A phenylalanine, set in a loop right beside a valine, is the landmark of this site on a DUF934 domain-containing protein from Azonexaceae. Around this hydrophobic pair lie helices and loops bearing aromatic and charged side chains.

The target sequence: MEPPMKRIIKNGTVVDDGWQILTASDFKPGLLAGKARRIILPLQSYLKHADAISNSVASVGALLEPDDDPASLLPHLGRLPLIAVNFPSFVDGRGYSIGRLLRSRYAFTGELRAVGDILRDQLYFLGRCGFNAFALREDQDPDAALGAFADYAWQPDTSGPFKAESSRRDG

The starting binder, an antibody Fv: VH: EVQLVESGGGLVQPGGSLRLSCSASGFTFSDYFMHWVRQVPGKGLVWISFTYPDGSRTAYADSVRGRFIISRDNAKNTLYLEMNNLRGEDTAVYYCARLIPSIADWGQGTLVTVSS VL: DIQLTQSPDSLAVSLGERATINCKSSQSLVKSFTGKNGLNWYQQRPGQPPRLLIHWASTRDSGVPDRFSGSGFGTDFTLTITSLQAEDVAIYYCQQTYSKRLTFGQGTKLEIK

The predicted pose of the binder on its target:
């Protein structure tokens, strides 16, 4: 039995998450026939099935690990609706650099999602790196985490946390 | 080869101040949280502080909060620990470290002795 | 803070024999996204900095001999050293990576009998 839909923070609001992260072994090509499917594949699985994905009706994102080379996604950025970056530990900072690279250097315009060991304390810094979606660690309440930022004006309908961030003077 | 080299340790009187430095090479310094961990001679390891990859946020053990200041200069690949109002219980070897679950790099340590 | 309690505080084991060191956490170290445990083991030989042996409770770090193994889940963890060798004389520490404020076990001193 699968758990209920996870709630995440996206563009400054708490939303129900319709995306499912699959392992390489859980993915079957037949899943691409589902027109309402939203799946996230590990980088190597995404690359392995890229042609089938481009010919399918499914929405398919890619998951990057800290050791993955985000340049591998360059040929696919125009079609990727979502890139997730895994943070295996709160203190693993490699994902921040991946996010900055994707958003600034590669100009990725889709959803850039932080997953894994994501604590409320990181949301400000993740936003500055270009992340606009945040799947918090299970012991973190997304409503409470978002409420901690409610003292400042977010502008969730125009851009990610960068815009709200740049208009603040909080030290 | 990853290298972390601490410097700035020495003998200081109670109430005094000292600044430790840690020179890093062999990895992209600005990608990682950096930590200070200390060890009283003959005793166990105690975490002191970390700083975010860009230096914008820090955390401290309660025993040093308000007295120690961690900082970094990413252009120089250098981590710092400014230690103020030093006490006898601060006598320890201070290690600079890069600590994530799958990677742990430590310097050789620098001894700080607080004695009158 | 998460408390890590090691047992025993010290042990003496004959060359070629097995040493077992336990680490108990005051709370679960399971990270829900991966199901992995945020628990590392370090070796510290006299006069040297710590060396990472095991990460994620059971994964040997690169270059660590296969006589070292880690096991456990949740709150209870074990470091096992088989076929003990003279260079294994050291203090062993467990360390949690679950909380922002990292903590270490108090250490276990391993000597040759």
């Amino acid at each position: 039995m699968e758990p209920p839909m996870k709630r995440i923070i996206k563009n400054g609001t708490v939303v129900d998450d319709g995306w499912q992260i699959l392992t390489a072994s859980d993915f079957k090509p037949g899943l691409l026939a589902g027109k309402a499917r939203r799946i996230i594949l590990p980088l190597q699985s995404y690359l392995k099935h890229a042609d089938a994905i481009s010919n399918s009706v499914a929405s398919v994102g890619a998951l990057l690990e800290p050791d993955d080379d985000p340049a591998s996604l360059l040929p696919h950025l125009g079609r990727l609706p979502l890139i997730a970056v895994n943070f295996p530990s709160f203190v693993d900072g490699r994902g921040y650099s991946i996010g900055r690279l994707l958003r600034s250097r590669y100009a990725f315009t889709g959803e850039l999602r932080a997953v894994g060991d994501i604590l409320r304390d990181q949301l400000y810094f993740l936003g500055r790196c270009g992340f606009n979606a945040f799947a918090l660690r299970e012991d973190q309440d997304p409503d409470a985490a978002l409420g901690a930022f409610a003292d400042y004006a977010w502008q969730p309908d125009t851009s990610g946390p960068f815009k709200a961030e740049s208009s603040r003077r909080d030290g | 080869e990853v290298q972390l080299v601490e410097s700035g340790g020495g003998l200081v009187q109670p109430g005094g101040s000292l600044r430790l430095s840690c020179s890093a090479s062999g990895f992209t310094f600005s990608d990682y949280f950096m930590h200070w961990v200390r060890q009283v001679p003959g005793k166990g390891l105690v975490w002191i502080s970390f700083t975010y990859p860009d230096g914008s946020r820090t955390a401290y053990a309660d025993s040093v909060r308000g007295r120690f200041i961690i900082s970094r200069d990413n252009a120089k690949n250098t981590l710092y620990l400014e230690m103020n109002n030093l006490r006898g219980e601060d006598t320890a070897v201070y290690y600079c470290a890069r600590l994530i679950p799958s990677i742990a790099d430590w310097g050789q340590g620098t001894l700080v002795t607080v004695s009158s | 803070d998460i408390q890590l309690t090691q047992s025993p505080d010290s042990l003496a084991v004959s060359l070629g024999e097995r040493a077992t060191i336990n680490c108990k956490s005051s709370q679960s170290l399971v990270k829900s996204f991966t199901g992995k445990n945020g628990l590392n083991w370090y070796q510290q030989r006299p006069g040297q900095p710590p060396r990472l042996l095991i990460h994620w409770a059971s994964t040997r770090d690169s270059g660590v001999p296969d006589r070292f193994s880690g096991s456990g889940f949740g709150t209870d963890f074990t470091l096992t050293i088989t076929s003990l060798q003279a260079e294994d004389v050291a203090i062993y520490y467990c360390q949690q990576t679950y909380s922002k404020r990292l903590t270490f076990g108090q250490g276990t001193k391993l000597e040759i009998k």

Every structure and binding outcome here comes from computation, and none from measurement. H: and L: mark the antibody's heavy and light chains, each numbered sequentially, while target residues have no prefix. Each step mutates the template, the best design so far.

What do H:D31Y and L:Y98H do to the starting design? In CDR-H1, H:D31 hydrogen-bonds to S97 and, backbone to backbone, to R94. In CDR-L3, L:Y98 rests against R137 and bonds to it through its backbone.

Prediction: The pair comes out far behind. L:H98 keeps the R137 contacts, but H:Y31 merely leans on S97, and L:K31 loses its bond to the P88 backbone. The missing hydrogen bonds may explain the drop.

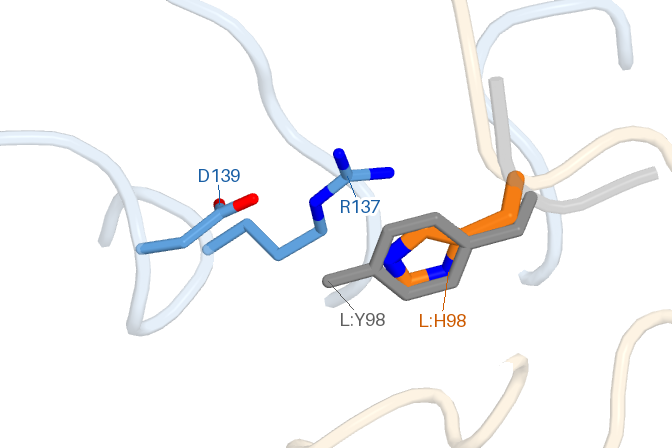
L:Y98H near R137 and D139, with the old side chain gray, the new one orange and target residues blue. The close-ups each come from a single predicted structure, whose polar contacts are dashed; the text counts only contacts that most of the models share.

How about H:D31L with L:S32Y? The aspartate again starts out bonded to R94 and S97, while L:S32, in CDR-L1, touches E138.

Prediction: Computed affinity is much lower, and the antibody has no reliable placement. Leucine, like tyrosine, may be a poor substitute for a small polar partner of S97, though the added bulk near E138 could also matter.

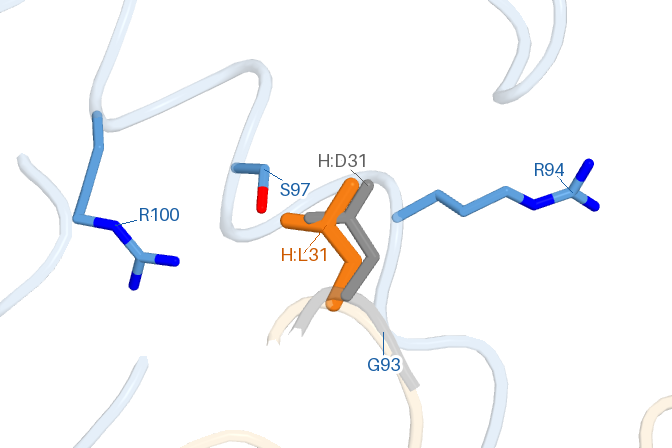
H:D31L, overlaid on the earlier design's pose, with G93, R94, S97 and R100.

What happens with H:F33L and L:F33T? H:F33, in CDR-H1, nestles among F90, V91, G93 and Y96. L:F33, in CDR-L1, covers I21, N86, V115 and G116.

Prediction: These mutations are predicted to be very damaging, and the complex is too uncertain to read. Removing both rings plausibly sacrifices hydrophobic packing on separate patches.

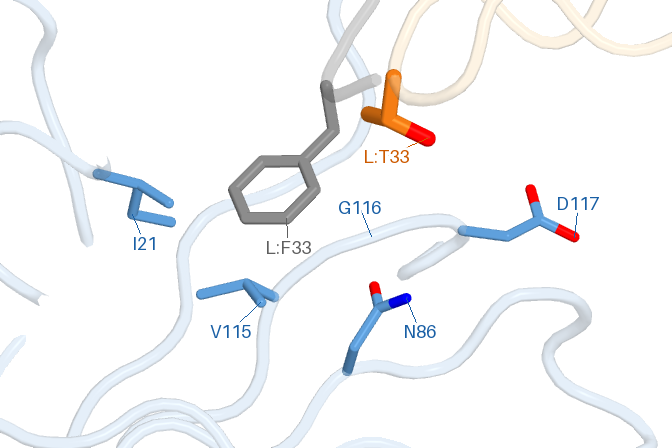
L:F33T beside I21, N86, V115, G116 and D117.

And if H:F33L is paired with H:R57L? The ring sits against the F90 loop and Y96, whereas H:R57, in CDR-H2, only grazes D121 and Y124.

Prediction: Modelled affinity is lower. H:L57 settles against D121 and H:Y52 reaches Q122, but H:L33 holds only V91 of the ring's former partners. Leucine seems too small to span this surface.

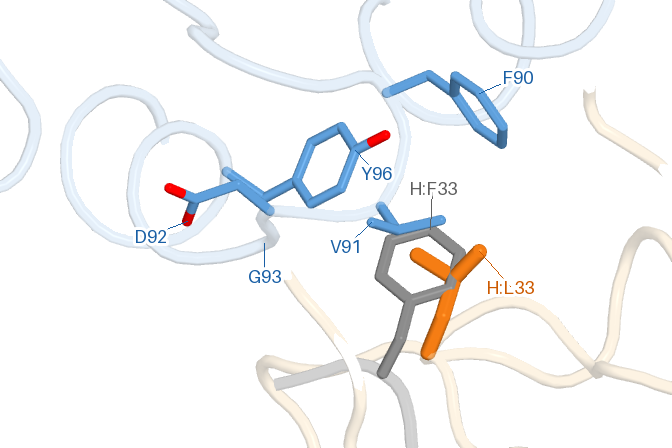
H:F33L among F90, V91, D92, G93 and Y96.

Where do H:P101Y and L:S32A lead? H:P101, in CDR-H3, lies against S89, and L:S32 against E138.

Prediction: They are predicted to impair binding severely. No trustworthy binding mode emerges, so the cause is a guess: trading a compact, rigid proline for a large ring may reshape CDR-H3.

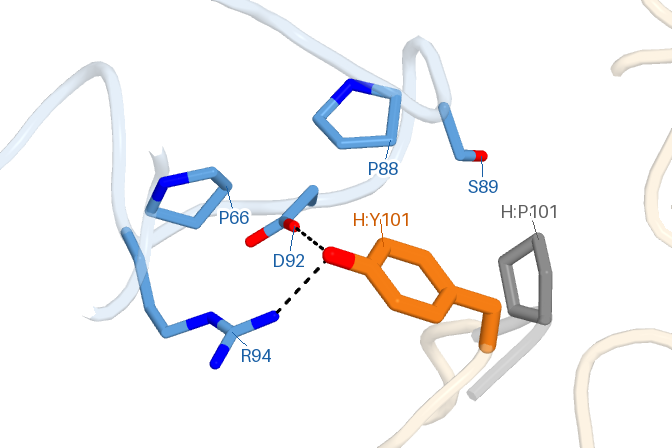
H:P101Y with P66, P88, S89, D92 and R94.

What comes of combining L:S32E, L:T97E and L:Y98F? L:S32 contacts E138, L:T97 in CDR-L3 brushes S89, and L:Y98 lies along R137.

Prediction: The set is predicted to be neutral, and the template stays. L:F98 preserves the R137 contacts, suggesting that they do not need the hydroxyl. L:E97 gains a hydrogen bond to S89 but sits near D117, and L:E32 is close to E138. Repulsion between acids may cancel the gains.

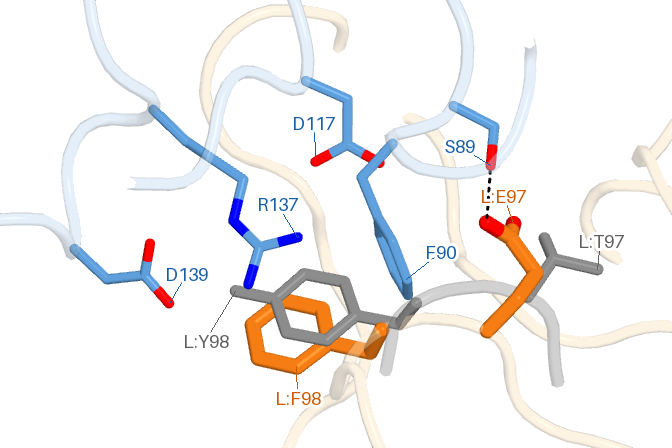
L:Y98F and L:T97E near S89, F90, D117, R137 and D139.

How do H:I100A and L:T97Q fare? H:I100, in CDR-H3, presses on V91 and D92, while L:T97 hardly reaches S89.

Prediction: This variant falls far behind, with no dependable docking arrangement. Alanine probably leaves V91 less covered, although the glutamine's share cannot be separated out.

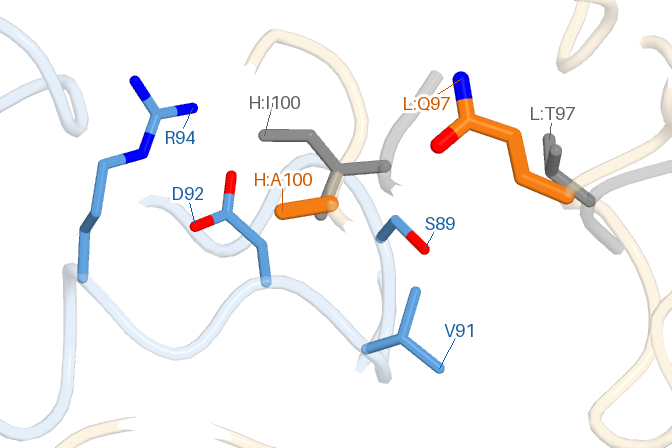
H:I100A and L:T97Q with S89, V91, D92 and R94.

What about H:Y52I together with H:P101S? H:Y52, in CDR-H2, meets the helical residue F125, and the proline meets S89.

Prediction: The combination is predicted to be strongly deleterious. Its contacts cannot be assigned with confidence, but a lost aromatic pairing and a floppier CDR-H3 are both plausible causes.

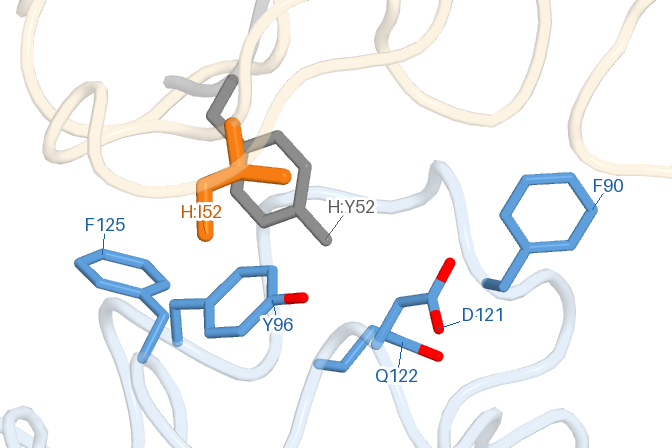
H:Y52I beside F90, Y96, D121, Q122 and F125.

What does H:F33L do alongside H:P101T? The original residues touch one stretch of the target, the ring at F90, V91, G93 and Y96 and the proline at S89.

Prediction: Expected affinity is far lower, and the binding geometry is unresolved. H:F33L does less harm in the company of H:R57L, which hints that replacing the proline adds a cost.

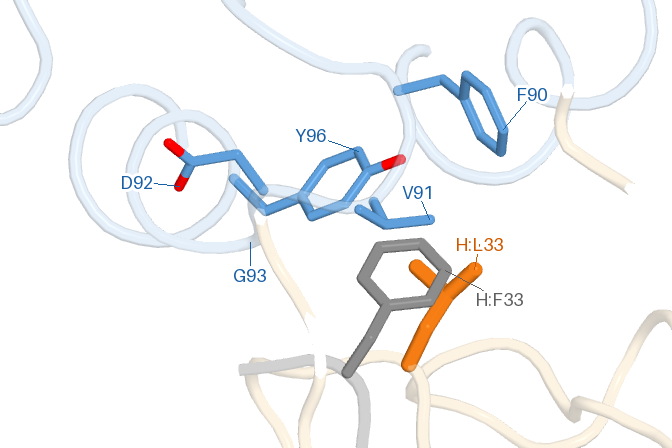
H:F33L shown against F90, V91, D92, G93 and Y96.

How does H:F33I behave with L:Y98F? These replace the ring between F90 and Y96 and the ring on R137.

Prediction: The design comes out well behind, without a credible fit to the target. Because L:Y98F also appears in a neutral set, suspicion falls on isoleucine, whose branched shape is unlike a flat ring.

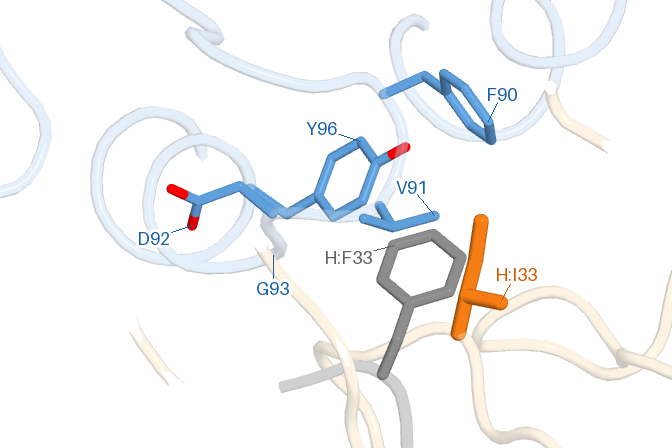
H:F33I among F90, V91, D92, G93 and Y96.

What follows from H:D54N and L:K31Y? H:D54, in CDR-H2, touches F125 and forms a salt bridge with R128. L:K31, in CDR-L1, forms one with D117 and hydrogen-bonds to the P88 backbone.

Prediction: The pair is predicted to be beneficial and enters the template. H:N54 still touches F125 and L:Y31 lies against D117, but the salt bridges, the P88 bond and the contact of L:F33 with N86 are gone. The contacts do not explain the gain. Perhaps those charges cost more to strip of water than their pairing repays.

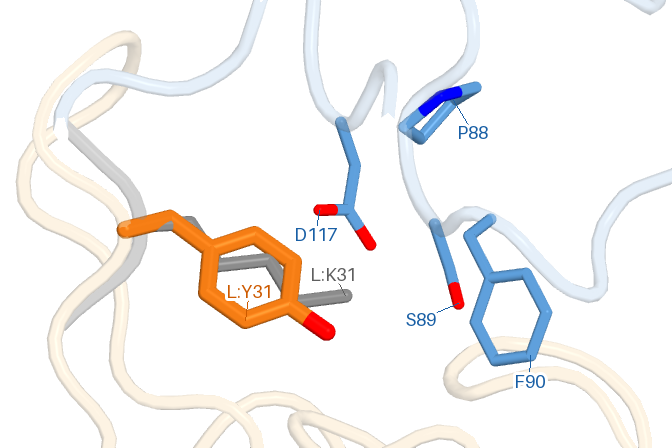
L:K31Y near P88, S89, F90 and D117.

On this template, what do H:R57G, H:T58A and L:T97L do? H:R57 skims D121 and Y152, its CDR-H2 neighbour H:T58 has no lasting target contact, and L:T97 lightly touches S89 and F90.

Prediction: Computed affinity is higher, and all three are carried forward. H:G57 just reaches F125, H:A58 has no stable partner, and L:L97 grazes S89, F90 and V91. Elsewhere, H:S56 takes over from H:N54 against F125, and H:F33 adds D92. The benefit may be indirect, perhaps with glycine letting CDR-H2 resettle.

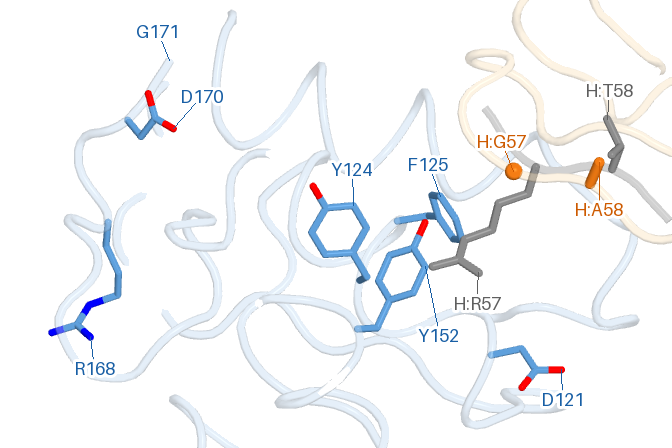
H:R57G and H:T58A with target residues including D121, Y124, F125 and Y152.

What is the effect of H:H35R, L:Y31D and L:F33Y? H:H35, in CDR-H1, is in faint contact with V91. L:Y31 rests on D117, and L:F33 on G116.

Prediction: The trio is predicted to be highly damaging and is dropped. With no convincing complex to inspect, chemistry suggests an acid repelled by D117, or a bulky charge crowding the hydrophobic V91.

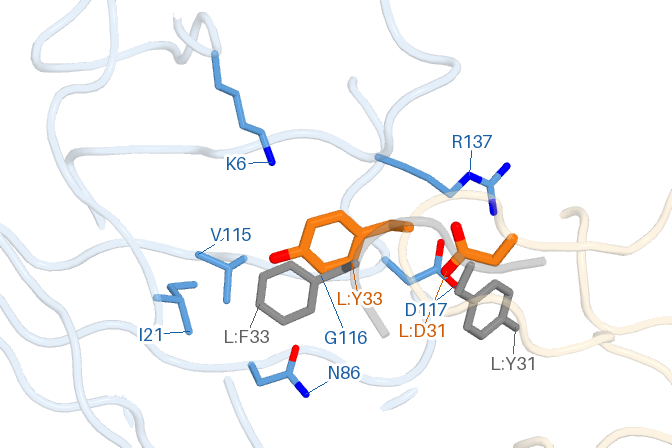
L:F33Y and L:Y31D with target residues including I21, G116, D117 and R137.

What do H:Y32F and L:G38S bring? H:Y32, in CDR-H1, lies against R94, while L:G38, in CDR-L1, makes no persistent contact.

Prediction: They are predicted to improve binding, and both are kept. H:F32 stays on R94, so the ring appears sufficient there. L:S38 has no consistent partner either, but L:Y31 now reaches R137. A subtle shift in CDR-L1 is possible, though neither mutation is tested alone.

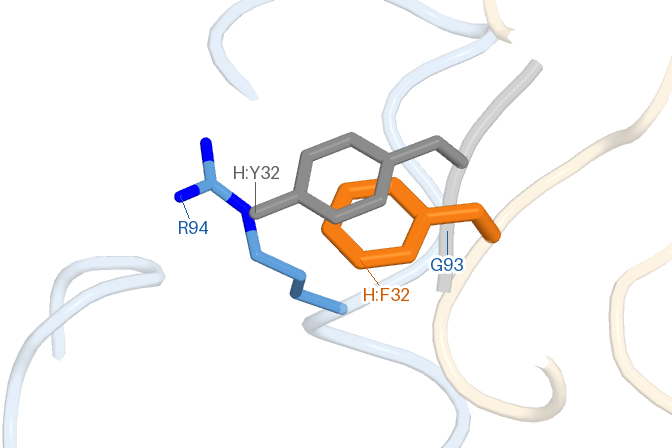
H:Y32F beside G93 and R94.

This template is the best design overall, with far higher predicted affinity than the start and a confidently modelled interface. It carries H:Y32F, H:D54N, H:R57G, H:T58A, L:K31Y, L:G38S and L:T97L.

Its sequence: VH: EVQLVESGGGLVQPGGSLRLSCSASGFTFSDFFMHWVRQVPGKGLVWISFTYPNGSGAAYADSVRGRFIISRDNAKNTLYLEMNNLRGEDTAVYYCARLIPSIADWGQGTLVTVSS VL: DIQLTQSPDSLAVSLGERATINCKSSQSLVYSFTGKNSLNWYQQRPGQPPRLLIHWASTRDSGVPDRFSGSGFGTDFTLTITSLQAEDVAIYYCQQLYSKRLTFGQGTKLEIK

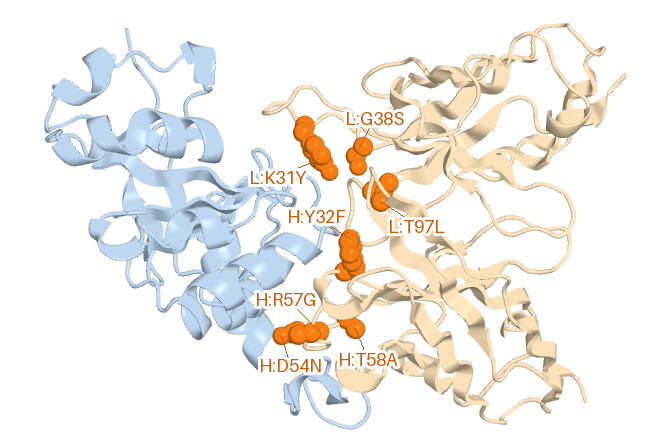
The final complex, with the target pale blue, the antibody pale orange and the mutated side chains as orange spheres.

The predictions favor a hydrophobic cover for the loop around F90 and V91: an aromatic ring at H:F33 that extends to Y96, aliphatic bulk at H:I100, and compact H:P101 against S89. H:F50, never varied, completes the cover. Rings also suit H:Y52 against Y96, Q122 and F125, H:F32 against R94, and L:Y98 against R137.

Polar contacts surround this core. H:D31 bonds to R94 and S97, L:S32 to E138, and L:Y31 to D117, while the untested L:K100 lies over F90 and pairs with D121. The salt bridges to D117 and R128 appear dispensable, and small side chains at H:G57 and H:A58 fit the edge.

Since mutations always come in groups, individual blame is an inference. Still, the predictions argue against shrinking the core side chains, replacing H:P101, putting a large hydrophobic residue in place of H:D31, or bringing charge up to V91, and they show no advantage for acids beside D117 and E138. They favor keeping the core intact and adjusting its rim with uncharged residues.